# Designing a nanobody against an anti-sigma factor antagonist

The target is an anti-sigma factor antagonist from Nocardioides, or possibly one domain of it. The binding site spans a strand near its N-terminus and the neighbouring helix.

Target sequence: MQTTRTFTMAVSGDLDLEGALRLREAVCRQLAPDVAADVTMDLTDVRFIDCSGVGALLWTRRRVRDSGGTLVLSGGNRSVTRLLHPLGLSAVLSETRRLA

Starting nanobody: QVQLVESGGGSVQAGGSLRLSCAASGKTSSIVALGWFRQAPGKEREGVAALDIVNNIRYYADSVKGRFTVSLDNAKNTVYLQMNSLKPEDTALYYCAAQTDGRGQYLEPEDYDYWGQGTQVTVSA

The predicted pose of the binder on its target:
């Protein structure tokens, strides 16, 4: 078992320009790049996401990966998950894929 | 300058539910995050759930994910911890805490400025 920090961030509202800025600030404060963390980002309460939000999610994944951890997305409405699935950010697959 | 009073603790059988409340008073406008922590006998205090009020993001320890929910009633200055599907290992003294300077990690107890007195939760098998 790893000694990496493990927690869930539950995001709500719109991941537009303002929401993306808030997410980036929270990630910077909570996720040091040299400390590994396994983070689940719960998008159940996200109503809308645009390219700013997608950028923030991709940026978060890179930051977590560079620290030695993993980012998994969970939840999200149909329009959010359809947008994210082709980008390798599928929330639908998170739990079953961890069994490997 | 900030006072926190927890309530809602008690005894429950495994599988049961409890809702903890934490009423904040004093200079509550200075609060940027509210967190729930717990300490079992002989163990260190650990973060359970937290609310980043500024960015409206909720944080959960992996051990309580999907079972516990943190929420805030701004009108009453009260944060809640809804605890479902309780297990014997959830038995602990539960504390509410507030962070006013926004400097720290939300599940780390050393980063919180103000603390309540604690409320006991006991889950029997």
């Amino acid at each position: 078992m790893q000694t990496t920090r493990t927690f869930t961030m539950a995001v709500s509202g719109d991941l537009d320009l303002e929401g993306a800025l808030r997410l980036r600030e929270a990630v910077c404060r909570q996720l040091a790049p040299d400390v590994a963390a396994d983070v689940t980002m719960d998008l159940t309460d996200v109503r809308f996401i645009d390219c700013s939000g997608v950028g923030a999610l991709l940026w978060t994944r890179r930051r977590v990966r560079d620290s030695g951890g993993t980012l998994v997305l969970s939840g999200g409405n149909r329009s959010v998950t359809r947008l994210l699935h082709p980008l390798g950010l599928s929330a639908v697959l998170s739990e079953t894929r961890r069994l490997a | 300058q900030v006072q926190l009073v927890e309530s809602g603790g008690g005894s429950v059988q495994a599988g049961g539910s409890l809702r903890l409340s934490c009423a904040a008073s004093g200079k509550t406008s200075s609060i940027v995050a509210l967190g729930w922590f717990r300490q079992a006998p002989g163990k260190e205090r650990e973060g359970v759930a937290a609310l980043d009020i500024v960015n409206n993001i909720r944080y959960y320890a992996d051990s309580v994910k999907g079972r516990f929910t943190v929420s805030l009633d701004n009108a009453k200055n009260t944060v809640y911890l809804q605890m479902n599907s309780l297990k014997p290992e959830d038995t602990a003294l539960y504390y509410c805490a507030a962070q006013t300077d926004g400097r720290g990690q939300y599940l780390e107890p050393e980063d919180y400025d103000y603390w309540g007195q604690g409320t006991q939760v006991t889950v029997s098998a």

Numbering is sequential along each chain, without an antibody scheme. All structures and binding effects here are computed rather than measured, and may be mistaken.

Initially, the nanobody's Arg58 (CDR2) and Tyr60 (framework) pair backbones with the target's strand at Ala10 and Thr8, while CDR3 meets the target's helix at Arg29 and Gln30. Each trial mutates the incumbent, the best nanobody so far, whose place is taken only by a variant predicted to be better.

## Trial 1: I57P

Ile57 in CDR2 rests against the target's Met9. What is the verdict on I57P?

Result: Strongly detrimental to predicted binding. No reliable pose emerges. Proline lacks a backbone NH and restricts the chain, which may distort the strand pairing next door.

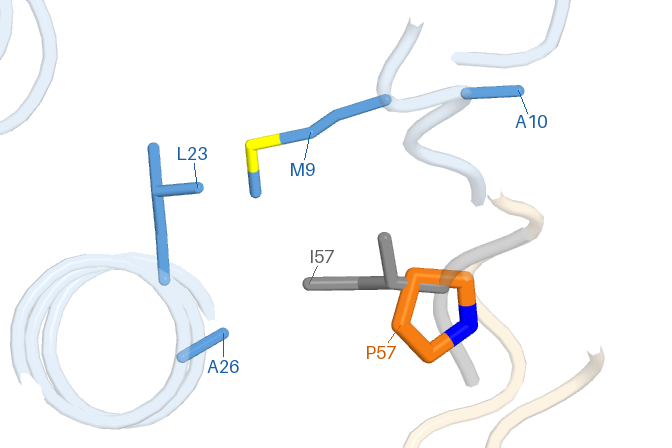
I57P overlaid on the incumbent's pose near target Met9 and Ala26, with the old side chain gray, the new one orange and target residues blue. Each close-up shows one of several predicted models, with close polar atoms joined by dashes; some don't hold up in repeat predictions, and the text doesn't count them.

## Trial 2: N55R/I57L

In CDR2, Asn55 touches the target's Arg22, and Ile57 its Met9. Does the variant lose affinity?

Result: Yes, predicted affinity falls sharply, and the pose is uncertain. Arginine could repel the target's Arg22 and leucine could fit differently, but their effects cannot be separated.

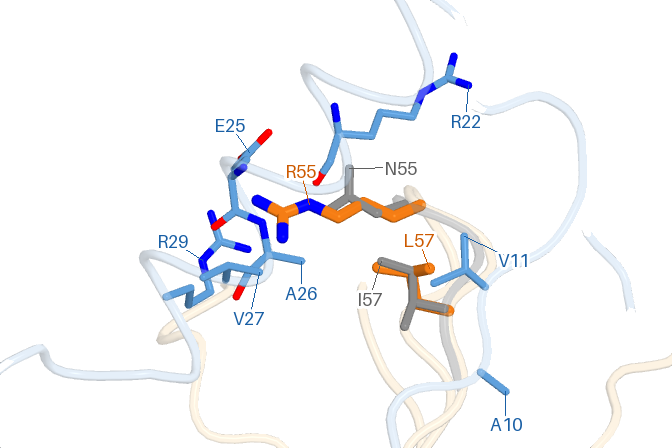
N55R/I57L overlaid on the incumbent's pose near target Arg22, Glu25 and Ala26.

## Trial 3: D52T/I57M/G104F

Asp52 in CDR2 grazes the target's Ala26, and Ile57 meets its Met9. The backbone of Gly104 in CDR3 hydrogen-bonds to the target's Gln30. Which binds more tightly, variant or incumbent?

Result: The incumbent, by a wide predicted margin. The variant cannot be placed reliably. Phenylalanine may crowd the helix, though either other mutation could be responsible.

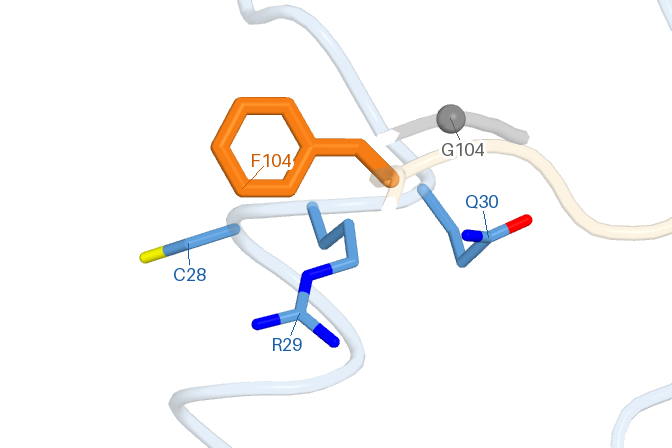
G104F overlaid on the incumbent's pose beside target Arg29 and Gln30.

## Trial 4: R58W/G102Q

Arg58 pairs with and leans on the target's Ala10. Gly102 in CDR3 makes a backbone hydrogen bond to the target's Arg29. Keep, cut or indifferent?

Result: Cut; predicted binding worsens. Both backbone interactions survive, Trp58 still touches the target's Ala10, and Gln102 adds contact with its Arg29. These contacts do not explain the loss.

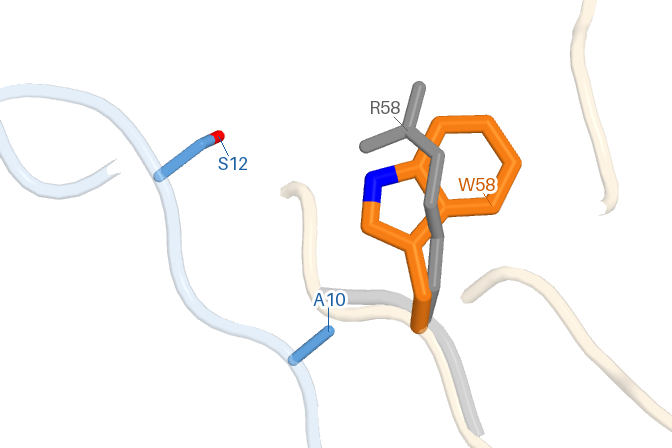
R58W beside target Ala10 and Ser12.

## Trial 5: D52S

Asp52 only brushes the target's Ala26. What is the verdict on D52S?

Result: Highly detrimental in the prediction, with no dependable pose. So slight a contact cannot account for this. The aspartate may instead help shape the nanobody's own loops.

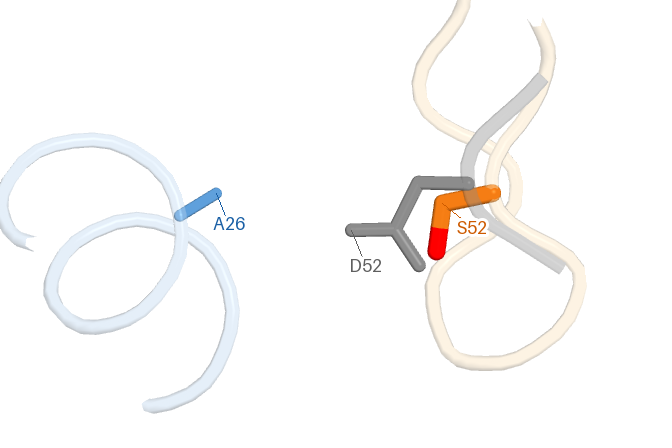
D52S near target Ala26.

## Trial 6: Y59Q/G102V/Y106H

Tyr59 in CDR2 lies against the target's Phe7, Met9 and Gln30. Gly102 and Tyr106 in CDR3 hydrogen-bond to the target's Arg29, and Tyr106 also touches and bonds to its Gln30. Is affinity lost?

Result: Yes, a large loss is predicted, and placement is unreliable. Removing an aromatic ring from the Phe7 and Met9 patch on the target is one plausible cause.

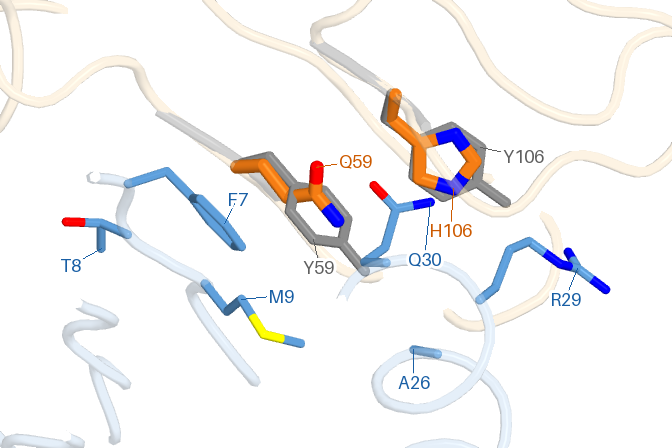
Y59Q/Y106H overlaid on the incumbent's pose near target Phe7, Met9, Arg29 and Gln30.

## Trial 7: G102R

Gly102 holds the target's Arg29 through its backbone alone. Which binds more tightly, G102R or the incumbent?

Result: G102R is predicted to, and becomes the incumbent. Arg102 keeps the backbone bond, lies along the target's Arg29 and forms a salt bridge with its Glu25, to which the nanobody's Asn55 now also hydrogen-bonds. These gains apparently outweigh the nearness of like charges: binder Arg102 to target Arg29, and binder Asp52 to target Glu25.

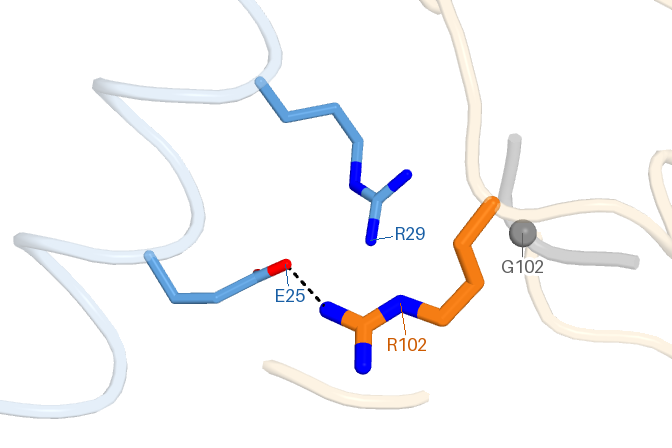
G102R with target Glu25 and Arg29.

## Trial 8: I57T/Y59W/Y106P

Ile57 now touches the target's Met9 and Leu23, and Tyr59 its Phe7, Met9 and Gln30. Tyr106 rests on the target's Arg29 and Gln30, with a backbone bond to the latter. Keep, cut or indifferent?

Result: Cut; predicted binding is far weaker, with no convincing pose. Polar threonine, bulkier tryptophan and rigid proline could each disturb the fit.

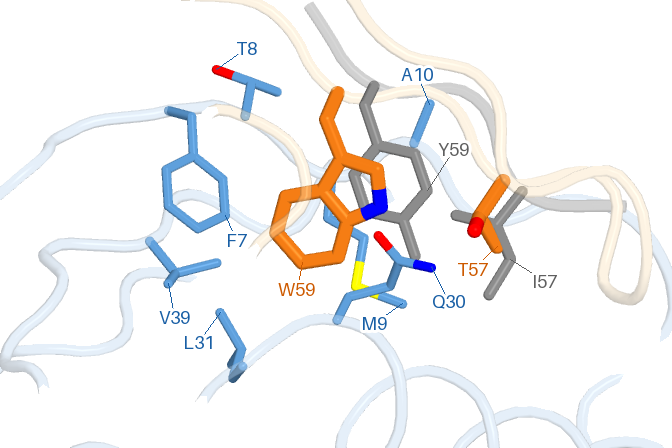
Y59W/I57T near target Phe7, Met9 and Gln30.

## Trial 9: I57V/R58Y

Ile57 contacts the target's Met9 and Leu23. Arg58 pairs with the target's Ala10 and now also forms a salt bridge with its Asp45. What is the verdict?

Result: Strongly detrimental, as modelled, and the pose is unresolved. Valine offers less hydrophobic surface and tyrosine cannot form the salt bridge, so both may contribute.

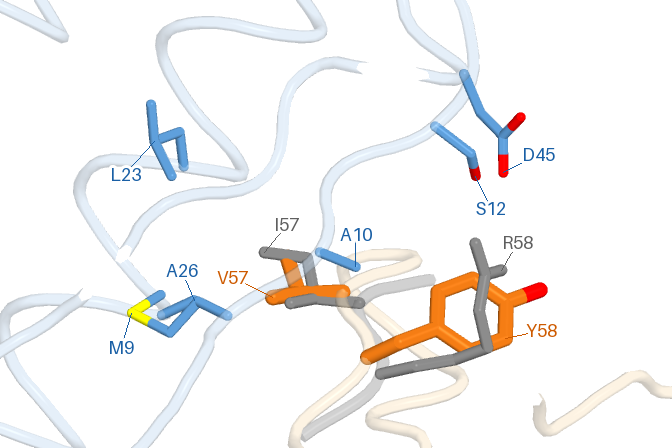
R58Y/I57V near target Met9, Ala10, Leu23 and Asp45.

## Trial 10: V54S/R58P/Y59K

Val54 in CDR2 skims the target's Arg22. Arg58 engages the target's Ala10 and Asp45, and Tyr59 its Phe7, Met9 and Gln30. Does the variant lose affinity?

Result: Yes, heavily, according to the prediction, and no trustworthy pose remains. Proline cannot donate a backbone hydrogen bond for strand pairing, and lysine brings charge to a largely nonpolar patch. Neither is tested alone.

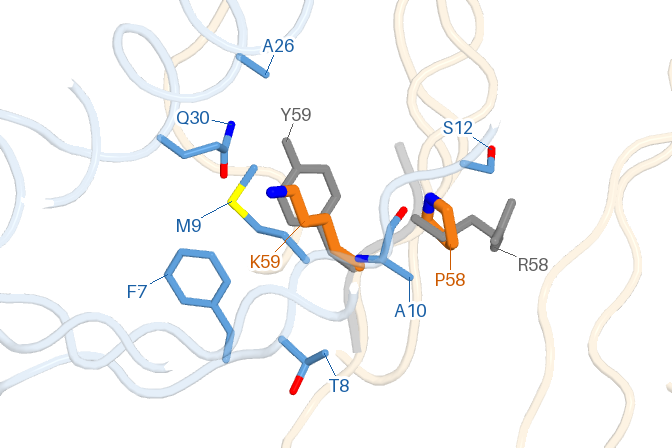
R58P/Y59K overlaid on the incumbent's pose near target Phe7, Met9 and Ala10.

## Trial 11: R102D

Arg102 bridges to the target's Glu25 and both touches and hydrogen-bonds to its Arg29. Which binds more tightly, R102D or the incumbent?

Result: The incumbent is predicted to. Asp102 makes no lasting target contact. Although an acid might seem to suit the target's Arg29, this one is short and may be repelled by its Glu25.

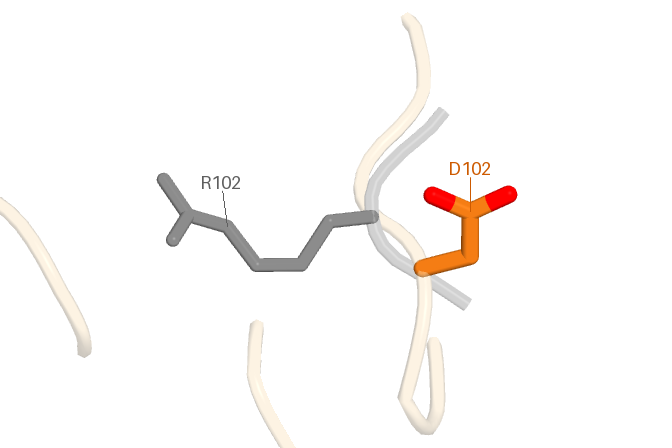
R102D with the earlier binder overlaid on the new pose, and no target residue near enough to draw.

## Trial 12: R58L/R102A/G104D

Arg58 and Arg102 form salt bridges with the target's Asp45 and Glu25, respectively. Gly104 bonds through its backbone to the target's Gln30. Keep, cut or indifferent?

Result: Cut; computed binding drops steeply, and the pose is doubtful. Leucine and alanine cannot sustain the salt bridges, and aspartate may strain the loop where glycine sat. The share of each is unknown.

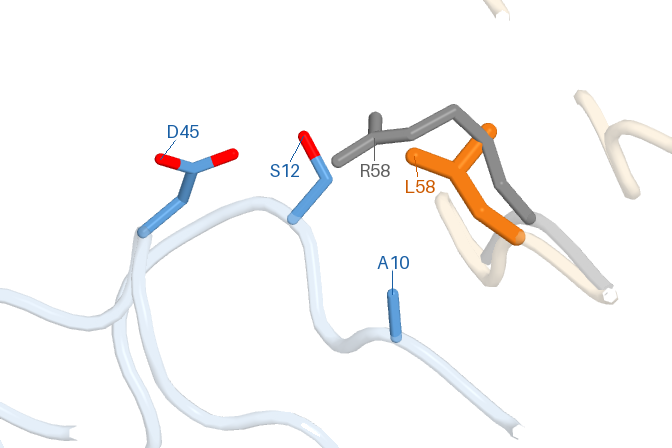
R58L near target Ala10, Ser12 and Asp45.

## Trial 13: R103L

Arg103 in CDR3 makes only glancing contact with the target's Arg29. What is the verdict on R103L?

Result: Detrimental to predicted binding. Leu103 touches the target's Arg29 and bonds to it through the backbone, and the nanobody's Gln105 gains a hydrogen bond there too. However, Arg102 and Asn55 both lose their bonds to the target's Glu25. The loop seems to shift, trading those interactions for less useful ones.

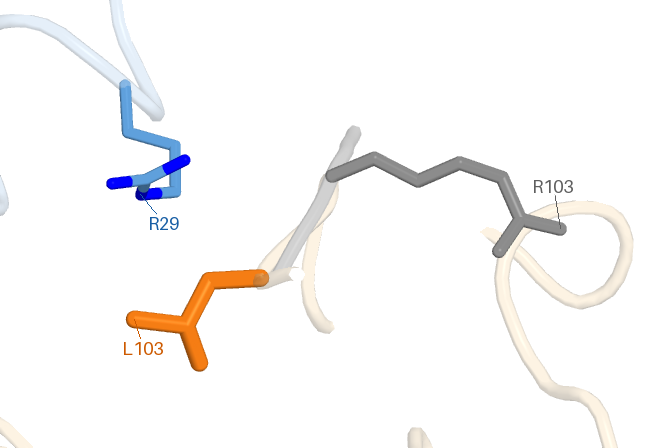
R103L beside target Arg29, with the earlier binder overlaid on the new pose.

## Trial 14: R103S/G104V/Y106W

Arg103 brushes the target's Arg29. Gly104 and Tyr106 make backbone bonds to the target's Gln30, and Tyr106 leans on both those helix residues. Is affinity lost?

Result: Yes, the predicted loss is large, with no settled pose. Branched valine may not tolerate the glycine's backbone shape, and tryptophan may crowd the helix, but no cause is isolated.

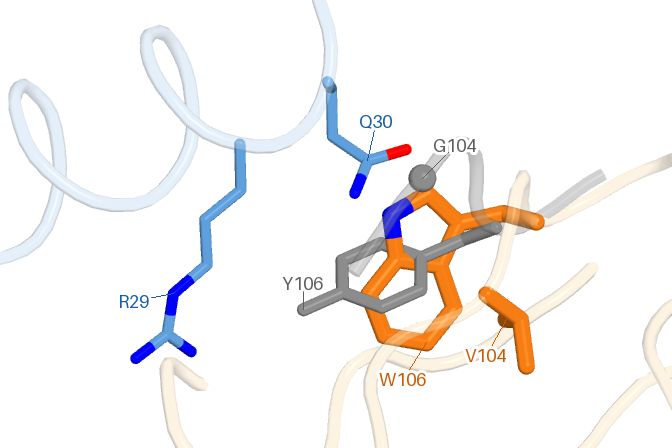
Y106W/G104V beside target Arg29 and Gln30.

## Trial 15: R103K/Q105Y

Arg103 grazes the target's Arg29. Gln105 in CDR3 hydrogen-bonds to the target's Arg5 and touches its Arg5 and Gln30. Which binds more tightly, variant or incumbent?

Result: The variant is predicted to, and becomes the incumbent. Lys103 has no persistent target contact. Tyr105 gives up the hydrogen bond but lies against the target's Arg5 and Gln30, while the nanobody's Leu107 regains a starting contact with target Phe7. A flat ring may suit these long side chains, though the lysine could also help.

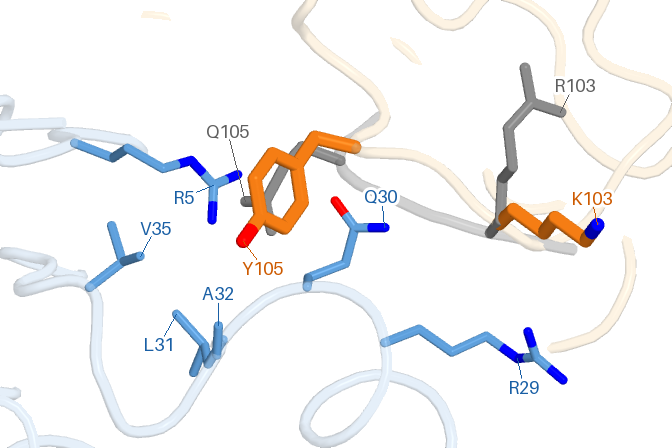
Q105Y/R103K near target Arg5, Arg29 and Gln30.

## Trial 16: V32T/Y105W/Y106A

Val32 in CDR1 has no regular target contact. Tyr105 lies against the target's Arg5 and Gln30, and Tyr106 touches Gln30 and bonds to it through the backbone. Keep, cut or indifferent?

Result: Keep; predicted binding improves, making this the incumbent. Trp105 retains the tyrosine's contacts and reaches the target's Phe7, which Leu107 releases. Ala106 keeps only the backbone bond, and Thr32 stays out of the interface. The larger ring may cover the site better, but the credit belongs to the combination.

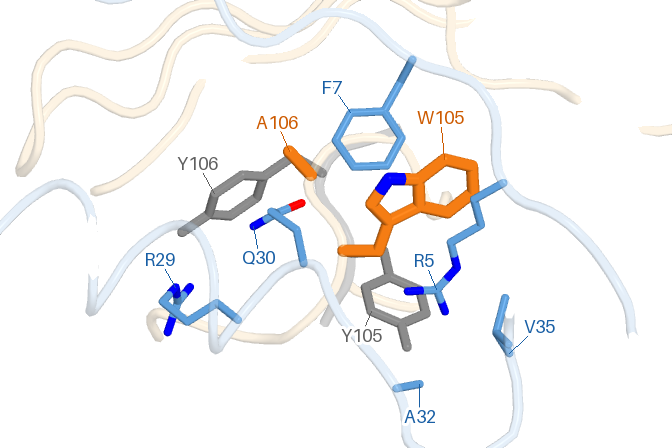
Y105W/Y106A near target Arg5, Phe7 and Gln30.

## Trial 17: I57P/A106V

Ile57 rests on the target's Met9, and the backbone of Ala106 bonds to its Gln30. What is the verdict?

Result: Strongly detrimental to modelled binding. Pro57 touches the target's Met9 and Ala26, Val106 keeps the bond and adds contact with its Gln30, and Asn55 presses against its Glu25. The added contacts do not explain the drop, but Trial 1 makes proline the leading suspect.

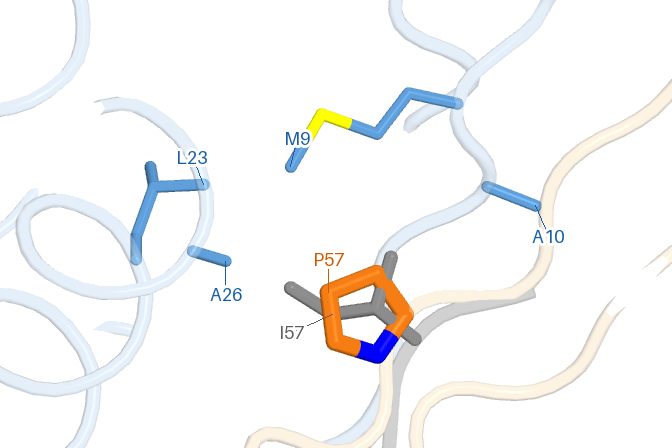
I57P near target Met9, Leu23 and Ala26.

## Trial 18: Y59M/G104N

Tyr59 covers the target's Phe7, Met9 and Gln30, and Gly104 bonds to that same Gln30. Does the variant lose affinity?

Result: Yes, predicted affinity falls a long way. Met59 touches the same residues, but Asn104 bonds to the backbone of the target's Arg29 instead, and Arg102 loses its backbone bond there. New contacts, including a salt bridge from binder Glu108 to target Arg5, do not compensate. A rearranged CDR3 or the missing ring could be responsible.

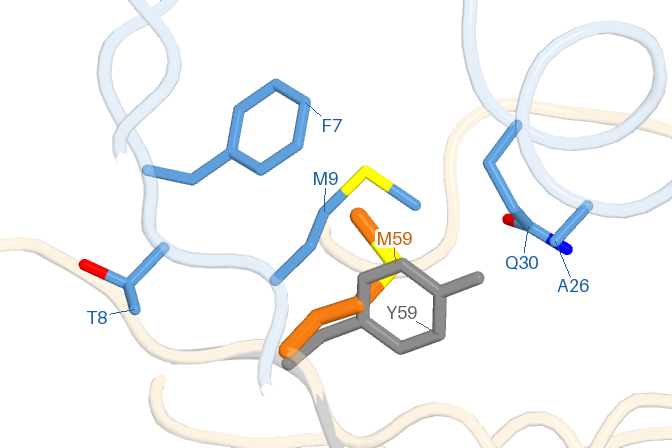
Y59M near target Phe7, Met9 and Gln30.

## Trial 19: Y59R

Tyr59 sits between the target's strand, at Phe7 and Met9, and its helix, at Gln30. Which binds more tightly, Y59R or the incumbent?

Result: The incumbent, by a large computed margin. The variant has no credible pose. This largely nonpolar spot probably suits tyrosine's ring better than a flexible, charged chain.

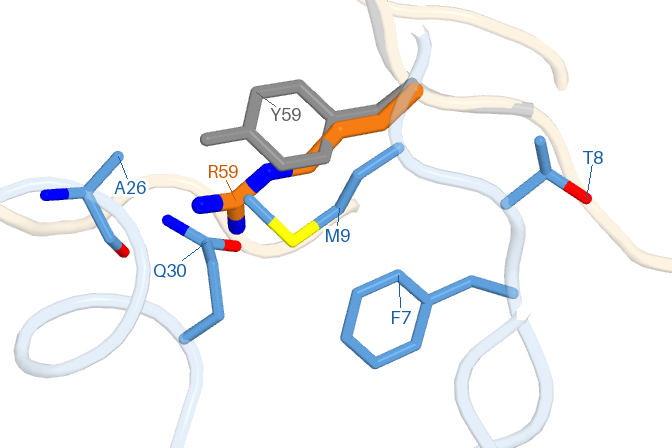
Y59R overlaid on the incumbent's pose near target Phe7, Met9 and Gln30.

## The resulting design

The best design comes from Trial 16 and carries V32T/G102R/R103K/Q105W/Y106A. It is predicted to bind far better than the start, with a confidently modelled interface.

Final nanobody: QVQLVESGGGSVQAGGSLRLSCAASGKTSSITALGWFRQAPGKEREGVAALDIVNNIRYYADSVKGRFTVSLDNAKNTVYLQMNSLKPEDTALYYCAAQTDRKGWALEPEDYDYWGQGTQVTVSA

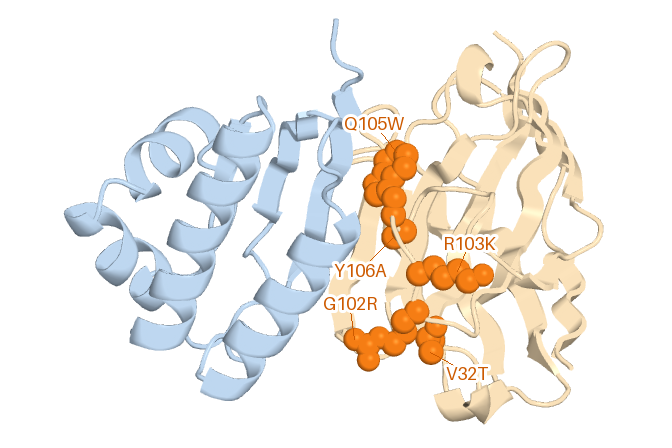
The whole final complex, with the target pale blue, the nanobody pale orange and side chains that differ from the start as orange spheres.

## What this target wants

Along the target's strand, the predictions favor backbone pairing through binder positions 58 and 60, hydrophobic Ile57 against target Met9, and aromatic Tyr59 against target Phe7 and Met9. They also favor keeping Arg58, which reaches target Asp45, although it is never mutated alone.

Along the helix, they favor a long, positive side chain at binder position 102, joining Asn55 in holding target Glu25. Glycine at 104 and a large aromatic at 105, lying against target Arg5, Phe7 and Gln30, complete the preferred arrangement, on evidence from combined mutations. Position 106 can be small, keeping its backbone bond to target Gln30.

The predictions disfavor proline at binder position 57, arginine at 59, aspartate at 102 and leucine at 103. They also caution against replacing Asp52, which matters more than its slight contact suggests.